Stepwise mutation of an antibody Fv against a DUF721 domain-containing protein

The target is a DUF721 domain-containing protein from Cytophagales: MRKKYEENARSGERSLKSAITEMLNTYNLKRKYDAANVIASWEKLMGKTIANRTGKIFVKKQVLFVEIQSAPLKHELNMSKSKILDIFKREFGEGVVDEVIFM

The starting Fv, numbered sequentially along each chain, is: VH: EVQLLESGGGLVQPGGSLRLSCAASGFTFDVHAMSWVRQAPGKGLEWVSSITAVGGRPYYADSVKGRFTISRDNSKNTLYLQMNSLRAEDTAVYYCARDPWGSALEEIGDAVWGQGTTVTVSS VL: QAVLTQPASLSASPGASASLTCTLRSGISVGDKTIYWYQQKPGSPPQYLLRYESDSRKQQGSGVPSRFSGSKDASANAGILLISGLQSEDEADYYCMILGVKYTVFGGGTKLTVL

The predicted pose of the binder on its target:
């Protein structure tokens, strides 16, 4: 009797921990999937000329970091940040890319 | 040469359905957002719906939400508009359009329109 | 309020200039918008003319004569299409447009008559 109640209580506690862990894993997988899609879409969305002058691309905490190997192009992209963010927001929805940084 | 060709218009009764198609050629279809824009007789241009290139996200005017469905088949270079629960006020010429998209820095592509297809909703 | 307001009609003489306005609703600044312009002749689909955001961020449509140009009047919160050296073939309806994240908005159009 007492052992069964203790195991049921621990089973319930383990079930809650498992549900929380599964939710966190699903959220993290979605974030990685979204980030990979953003990176893979850079050339399609920005065009070949910009992509040909692009180095490393990565996403951290909904910030898209893009290395641009042309100072004049980097300047023009920095002046167009809000338009670039609107393109990505339209394509992927809210909360995937909140900011872009050209390095 | 960039071309857009609409089809599927016709006469339909109120409450009926039609499916419009737009065949695209002369450009890389799967990297462009596409739109449907309509024009009622003697009236101005009204945006109906758009669909994004990469994510395929649809957007609709309030006047058509829940009745119209935009879709695309990138393997066939074709844009679609499924129109259900048609009303008299949906009577218009429906244009397929490639969205003017991108920055002045990279994608200097003209906005391109088809010739239109006529939808008449009448008893 | 309409998001974009255009006068219903405008008349001008051949050889003169026409200035077509596209006024944005209060609360939407023209300064950060790209204004797209389309021409439509009777019985034809609209044709893209140009887009204008700034002098460094603008684009002329293919085959569109240089006498068509875009600008902005910040004090009027408006985009401007200027057509200089008016020709009879410029008689048409003219639409402005802006592109939002979730929607596209057209102005009501201006009928330009060349007398």
């Amino acid at each position: 009797m007492r052992k069964k109640y203790e195991e049921n209580a621990r089973s319930g506690e383990r079930s809650l921990k498992s549900a929380i862990t599964e939710m966190l894993n699903t959220y993290n997988l979605k974030r990685k999937y979204d980030a990979a899609n953003v990176i893979a879409s850079w050339e399609k969305l920005m065009g070949k000329t910009i992509a040909n002058r692009t180095g490393k691309i990565f996403v951290k905490k909904q910030v898209l970091f893009v290395e641009i190997q042309s100072a004049p192009l980097k300047h023009e992209l920095n002046m167009s940040k809000s338009k670039i963010l609107d393109i990505f927001k339209r394509e992927f929805g809210e909360g995937v890319v909140d900011e872009v940084i050209f390095m | 040469e960039v071309q857009l060709l609409e089809s599927g218009g016709g006469l339909v009764q109120p409450g009926g359905s039609l499916r419009l198609s737009c065949a695209a050629s002369g450009f890389t279809f799967d990297v462009h957002a596409m739109s449907w824009v309509r024009q009622a007789p003697g009236k101005g241009l009204e945006w109906v719906s758009s669909i994004t290139a990469v994510g395929g996200r649809p957007y609709y005017a309030d006047s058509v939400k829940g009745r119209f469905t935009i879709s695309r088949d990138n393997s066939k270079n074709t844009l679609y508009l499924q129109m259900n629960s048609l009303r008299a006020e949906d009577t218009a010429v429906y244009y397929c359009a490639r969205d003017p998209w991108g920055s002045a820095l990279e994608e200097i592509g003209d906005a391109v329109w088809g010739q239109g297809t006529t939808v008449t909703v009448s008893s | 309020q309409a998001v974009l307001t255009q006068p219903a009609s405008l008349s001008a003489s051949p050889g003169a200039s026409a200035s077509l306005t596209c006024t944005l609703r209060s609360g939407i600044s023209v300064g950060d918008k790209t204004i797209y312009w389309y021409q439509q002749k009777p019985g034809s689909p609209p044709q893209y003319l140009l887009r204008y955001e700034s002098d460094s961020r603008k684009q002329q449509g293919s085959g569109v004569p240089s006498r068509f140009s875009g600008s902005k009047d910040a004090s009027a919160n408006a985009g401007i299409l200027l057509i200089s050296g008016l020709q009879s073939e410029d008689e048409a309806d003219y639409y402005c447009m802006i592109l939002g994240v979730k929607y596209t908005v057209f102005g009501g159009g201006t009928k330009l008559t060349v007398l």

All structures and binding outcomes here are computational predictions, and none has been measured in an experiment.

Step 1 combines heavy p.Arg57Gln and light p.Arg57Tyr. The heavy arginine rests against target Glu91, Phe92 and Gly93, while the light one grazes target Ser80. The variant is predicted to bind worse, so the starting design remains the baseline. No reliable pose emerges, which leaves the cause open.

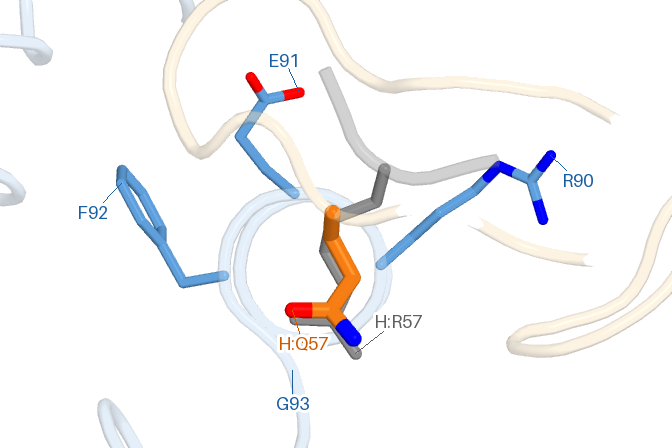
Heavy p.Arg57Gln is shown with the old side chain gray, the new one orange, and target Arg90, Glu91, Phe92 and Gly93 blue. These views use one predicted model apiece and draw its polar contacts as dashes; a bond that most other predictions lack is treated as absent in the text.

Step 2 pairs heavy p.Glu106Met with light p.Thr34Glu. Heavy Glu106 hydrogen-bonds to the backbone of target Thr49 and Ile50, and light Thr34 to target Lys83. Calculations indicate that the pair is neutral toward complex formation, and it is dropped. The methionine only brushes target Ile50 and Glu76. Light Glu34 forms a salt bridge with target Lys83, but light Arg51 now lies near that same positive charge, so gains and losses may cancel.

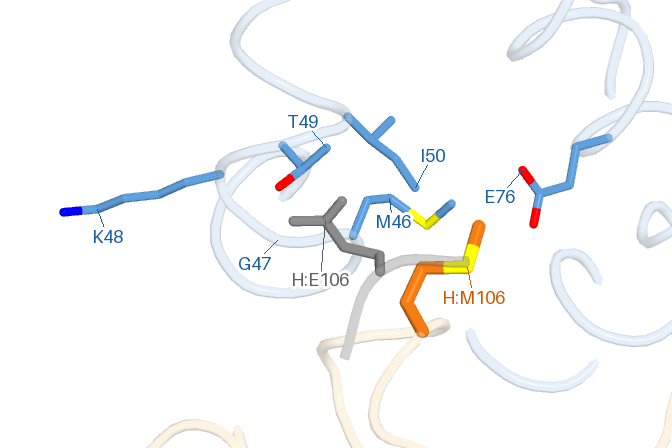
Heavy p.Glu106Met is shown with target Met46, Thr49, Ile50 and Glu76.

Step 3 makes heavy p.Gly55Thr and p.Glu106Leu. The glycine, in CDR-H2, bonds through its backbone to target Glu91, and the glutamate, in CDR-H3, meets target Thr49 and Ile50. Predicted affinity comes out far ahead, and both mutations enter the baseline. Heavy Thr55 keeps the backbone bond, adds hydrogen bonds to the side chain and backbone of target Glu91, and lies against target Phe92, although heavy Ala53 loses its bond to that glutamate. Heavy Leu106 settles against target Met46 and Ile87. Fuller hydrogen bonding and a well-matched hydrophobic contact are both plausible reasons, and their shares cannot be separated.

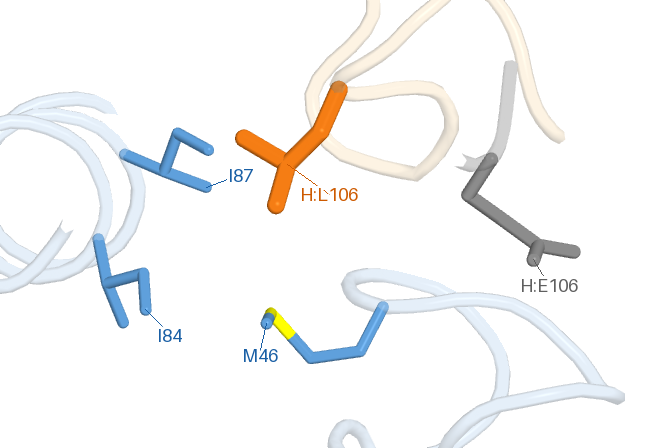
Heavy p.Glu106Leu is shown with target Met46, Ile84 and Ile87, the old binder overlaid on the new pose.

Step 4 tries heavy p.Thr55Ser and p.Trp101Tyr. The threonine contacts target Glu91 and Phe92, and the tryptophan target Asp86 and Ile87. This variant is expected to bind worse and is not kept. Serine preserves the hydrogen bonds but loses target Phe92, presumably for lack of a methyl group. Tyrosine adds target Arg90, and heavy Leu106 shifts from target Ile87 to Ile50. Either smaller side chain could be responsible.

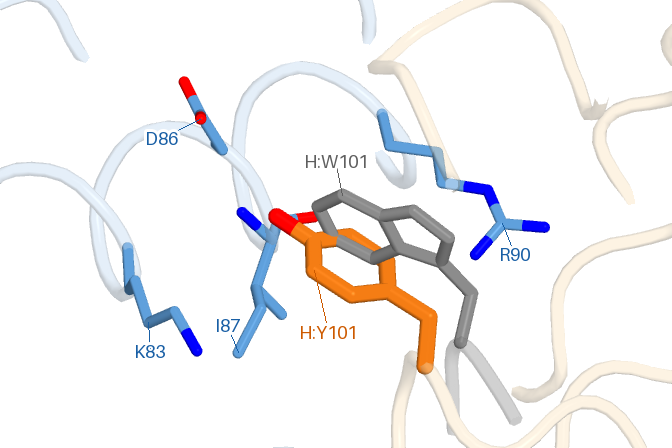
Heavy p.Trp101Tyr is shown with target Lys83, Asp86, Ile87 and Arg90.

Step 5 joins heavy p.Trp101Tyr to light p.Val101Ile. The tryptophan sits on target Asp86 and Ile87, and the valine, in CDR-L3, on target Asp86, Lys89 and Arg90. Calculations indicate that the pair disfavors complex formation, so the baseline stands. Tyrosine now touches only target Arg90, isoleucine loses target Lys89, and heavy Leu106 leaves target Ile87. Looser packing along this target helix may be the cost.

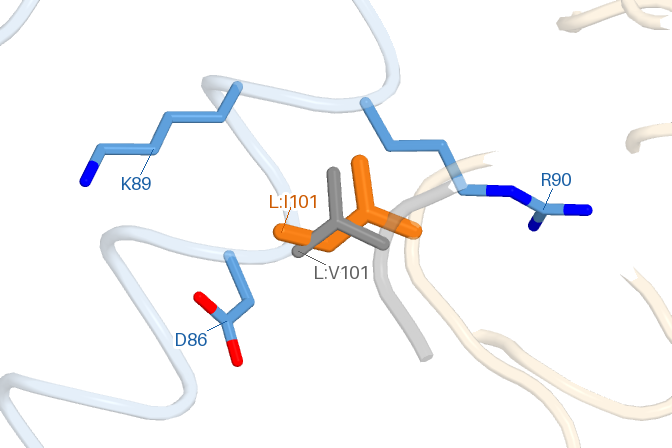
Light p.Val101Ile is shown with target Asp86, Lys89 and Arg90.

Step 6 is heavy p.Asp99Glu alone, at a CDR-H3 residue that forms a salt bridge with target Arg90. Its computed affinity comes out ahead, and it joins the baseline. The bridge persists, and the longer side chain may reach the arginine with less strain. Heavy Leu106 loses target Ile87 here too, so that loss alone is a poor explanation for steps 4 and 5.

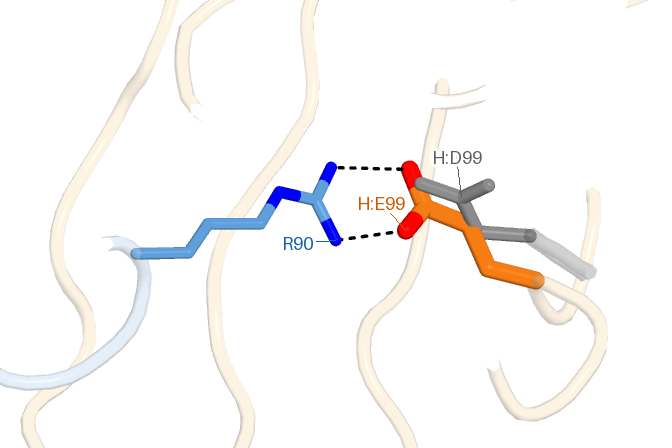
Heavy p.Asp99Glu is shown with target Arg90.

Step 7 introduces heavy p.Gly102Ser and light p.Asp32Ser, where neither original residue has a stable target contact. The variant is predicted to bind about equally, and the baseline is unchanged. Heavy Ser102 skims target Lys83 and light Ser32 finds no lasting partner, so probably little is gained or lost.

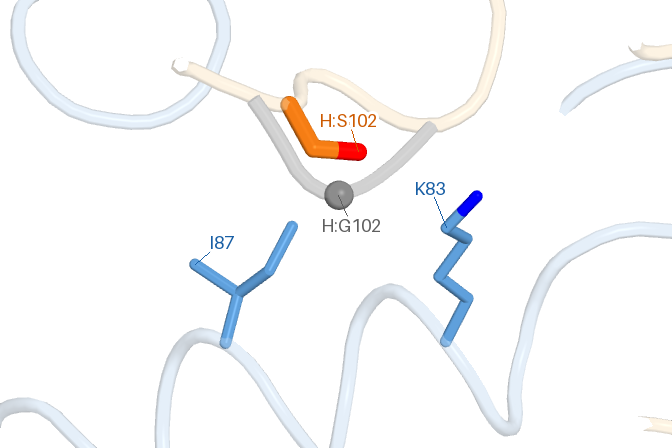
Heavy p.Gly102Ser is shown with target Lys83 and Ile87.

Step 8 combines heavy p.Val54Glu and light p.Thr104Gln. The valine nestles against target Lys44, Leu45 and Glu91, with a backbone bond to the last, while the threonine grazes target Arg90. Calculations indicate that the pair strongly disfavors complex formation, and it is discarded. Heavy Glu54 gains a salt bridge to target Lys44 and a hydrogen bond to target Ser41, but loses target Leu45. Light Gln104 makes no lasting contact. The new polar bonds may not repay the cost of stripping water from a charge at a partly hydrophobic site, though the light mutation could contribute.

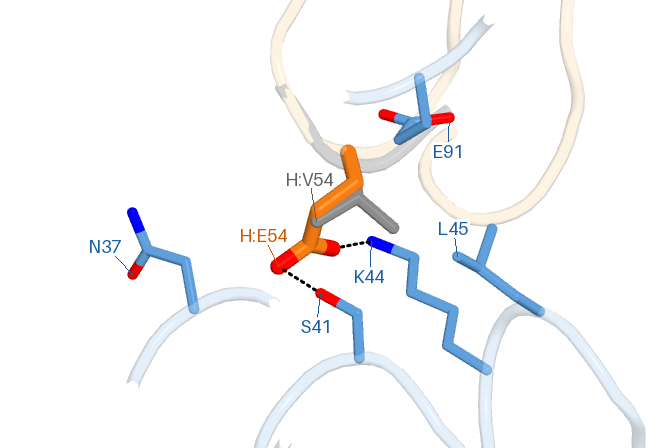
Heavy p.Val54Glu is shown with target Ser41, Lys44, Leu45 and Glu91.

Step 9 makes heavy p.Val54Thr and p.Arg57Trp. The valine touches target Lys44, Leu45 and Glu91, and the arginine covers target Phe92 and Gly93. Predicted affinity comes out far behind the baseline, which stays. Threonine retains only the backbone bond to target Glu91, and tryptophan makes just glancing contact with target Arg90 and Glu91. Both positions lose their packing, which likely explains the drop. Threonine is about the size of valine, so its polarity is the suspect at heavy position 54.

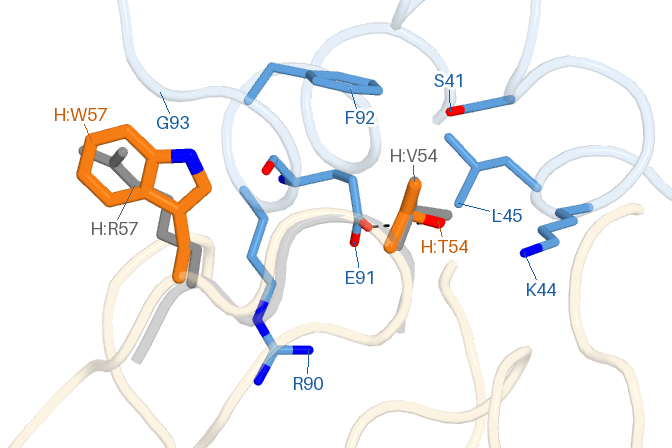
Heavy p.Val54Thr and p.Arg57Trp are shown with target Lys44, Leu45 and Arg90 through Gly93.

Step 10 is light p.Asp32Gly, at a CDR-L1 residue with no consistent target partner. The variant is expected to bind about equally and is not adopted. Glycine only brushes target Lys83, suggesting that the aspartate side chain contributes little.

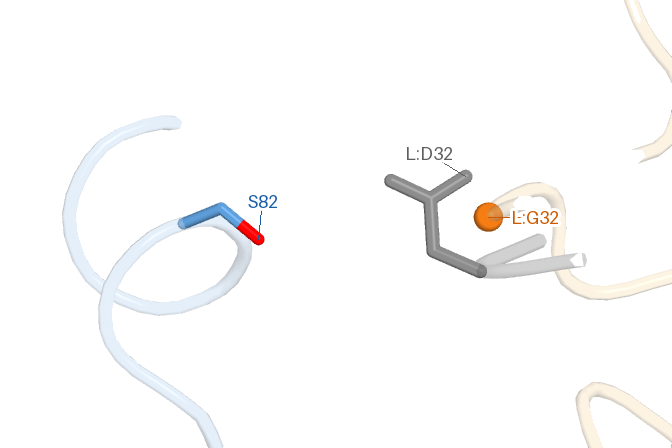
Light p.Asp32Gly is shown with target Ser82.

Step 11 tests light p.Val101Ile by itself. The valine lies against target Asp86, Lys89 and Arg90, and its backbone bonds to that arginine. Calculations indicate a neutral effect on complex formation, so valine stays. Isoleucine reproduces all these contacts. This points toward heavy p.Trp101Tyr as the liability in step 5, although the baseline has changed since then.

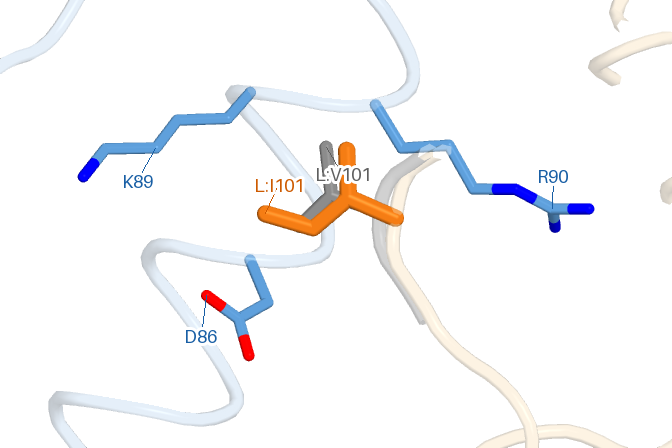
Light p.Val101Ile is shown beside target Asp86, Lys89 and Arg90.

Step 12 pairs heavy p.Trp101Lys with light p.Gly100Gln. In the current baseline the tryptophan has no stable target contact, and the glycine just reaches target Arg90. Modelled affinity comes out ahead, and both mutations are carried forward. Heavy Lys101 hydrogen-bonds to the backbone of target Lys44, light Gln100 still only grazes target Arg90, and light Asp32 gains a backbone bond to target Lys83. Swapping an idle ring for a flexible hydrogen-bond donor is a plausible reason, but neither mutation is tested alone.

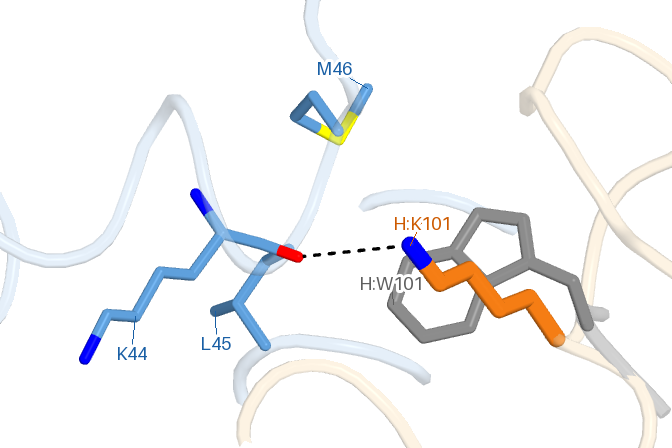
Heavy p.Trp101Lys is shown with target Lys44, Leu45 and Met46.

Step 13 tries heavy p.Val31Ile and p.Val54Ile. Both valines touch target Lys44, and heavy Val54 also meets target Ser41, Leu45 and Glu91. The variant is predicted to bind about equally, so the valines remain. The isoleucines keep the same partners, while light Arg57 loses a hydrogen bond to target Ser80. Both sites seem to tolerate a slightly larger aliphatic group.

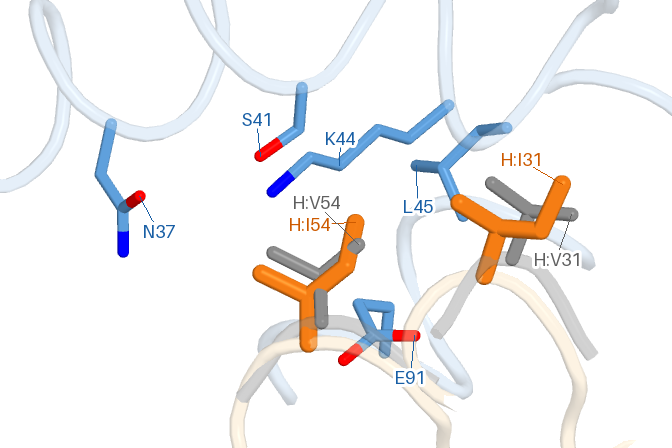
Heavy p.Val31Ile and p.Val54Ile are shown with target Ser41, Lys44, Leu45 and Glu91.

Step 14 is light p.Asp32Asn, where the aspartate now bonds through its backbone to target Lys83. Calculations indicate that it is neutral toward complex formation, and it is left out. Asparagine keeps that bond and adds one to target Ser82, perhaps merely replacing a bond to water. Like serine and glycine, it suggests that the side chain here matters little.

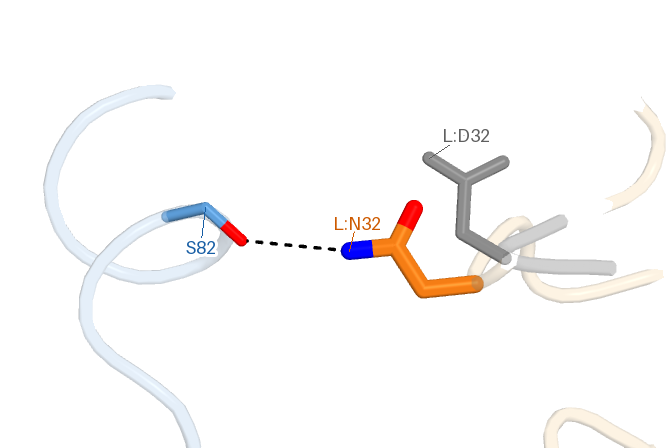
Light p.Asp32Asn is shown with target Ser82.

Step 15 makes heavy p.Ser50Asp and p.Val54Tyr. The serine hydrogen-bonds to target Arg90, and the valine sits among target Ser41, Lys44, Leu45 and Glu91. Computed affinity comes out behind, and the baseline holds. Heavy Asp50 forms a salt bridge with target Arg90, but light Val101 loses its backbone bond there. Tyrosine spreads onto target Asn37, Ala40 and Phe92 while losing Leu45, and heavy Leu106 trades target Met46 for Thr49. The ring may be too bulky, or a second acid may disturb an arginine already paired with heavy Glu99.

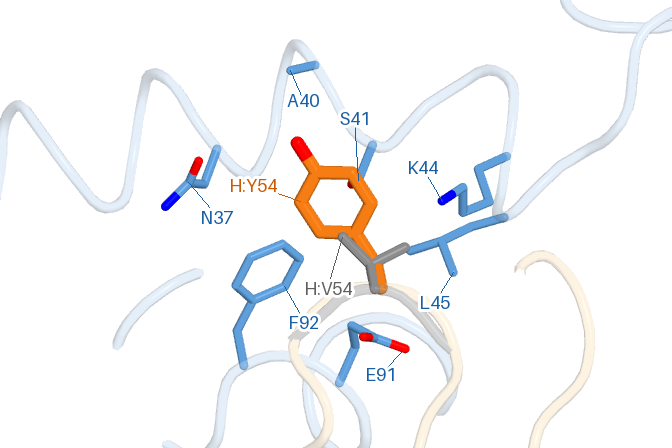
Heavy p.Val54Tyr is shown with target Asn37, Ala40, Ser41, Lys44, Leu45, Glu91 and Phe92.

Step 16 combines heavy p.Arg57Gln and p.Tyr59Gln. The arginine lies over target Phe92 and Gly93, and the tyrosine leans on target Arg90 and bonds to its backbone. The variant is expected to bind worse and is set aside. Heavy Gln57 only skims target Arg90 and Glu91, while heavy Gln59 hydrogen-bonds to that arginine without packing against it. Heavy Lys101, light Arg57 and light Val101 also lose hydrogen bonds. The glutamines probably offer too little surface to hold this end of the target helix.

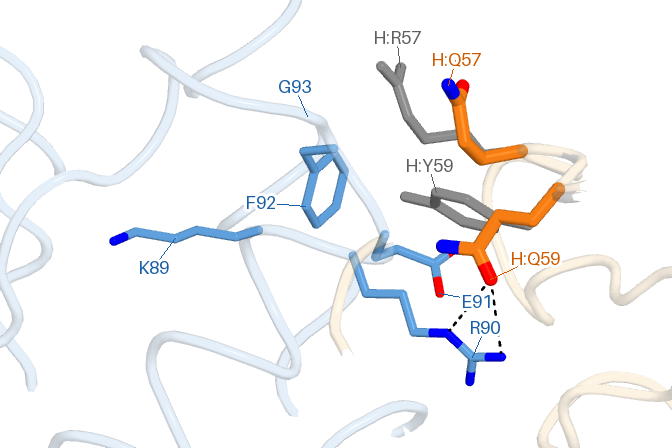
Heavy p.Arg57Gln and p.Tyr59Gln are shown with target Lys89 through Gly93.

Step 17 introduces heavy p.Asp30Lys and light p.Arg57Glu. The aspartate forms a salt bridge with target Lys44, and the arginine bonds to target Ser80 and the backbone of target Met79. Calculations indicate that these charge reversals are together neutral toward complex formation, and neither is kept. Heavy Lys30 has no stable partner, while light Glu57 bridges to target Lys83, which also exchanges a bond to the backbone of light Asp32 for one to heavy Gly102. One salt bridge may compensate for the other.

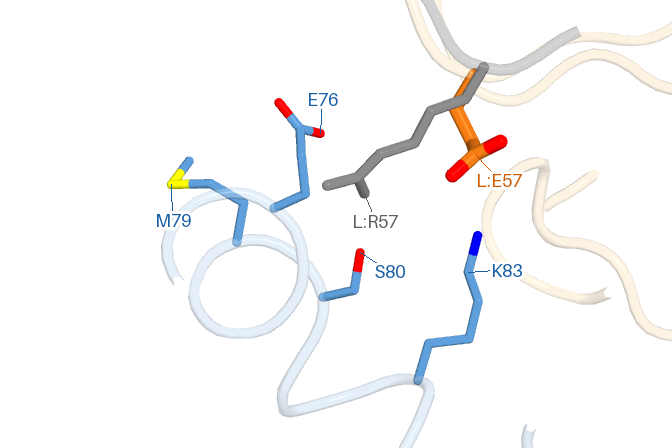
Light p.Arg57Glu is shown with target Glu76, Met79, Ser80 and Lys83.

The best design overall is the baseline from step 12, carrying heavy p.Gly55Thr, p.Asp99Glu, p.Trp101Lys and p.Glu106Leu with light p.Gly100Gln. It is predicted to bind far better than the starting Fv, with a confidently modelled interface.

Its sequence is: VH: EVQLLESGGGLVQPGGSLRLSCAASGFTFDVHAMSWVRQAPGKGLEWVSSITAVTGRPYYADSVKGRFTISRDNSKNTLYLQMNSLRAEDTAVYYCAREPKGSALLEIGDAVWGQGTTVTVSS VL: QAVLTQPASLSASPGASASLTCTLRSGISVGDKTIYWYQQKPGSPPQYLLRYESDSRKQQGSGVPSRFSGSKDASANAGILLISGLQSEDEADYYCMILQVKYTVFGGGTKLTVL

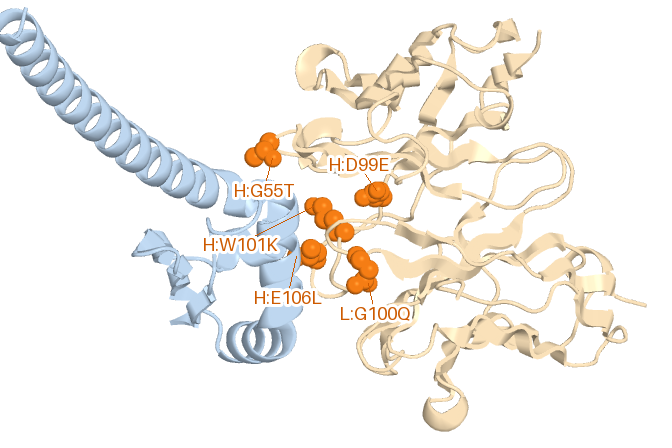
The whole final complex is shown with the target pale blue, the binder pale orange, and side chains that differ from the start as orange spheres.

The predictions favor a binder built around target Arg90 and Glu91. The arginine is held by heavy Glu99, Ser50 and Tyr59 and by valine or isoleucine at light 101, and glutamate over aspartate at heavy 99 is the only gain traced to a single mutation. Around target Glu91 and Phe92, the favored residues are threonine at heavy 55 and arginine at heavy 57, with valine or isoleucine at heavy 54 reaching target Leu45. In CDR-H3, the predictions favor leucine at heavy 106 against target Met46 and Ile87, and lysine at heavy 101 toward the backbone of target Lys44, though each arrives with a partner mutation.

They disfavor variants with a charged, polar or aromatic residue at heavy 54, glutamine or tryptophan at heavy 57, glutamine at heavy 59, or tyrosine at heavy 101, all judged from paired mutations. Extra polar contacts around target Ser82 and Lys83 bring no clear predicted gain, and new salt bridges do not appear to make up for lost hydrophobic packing.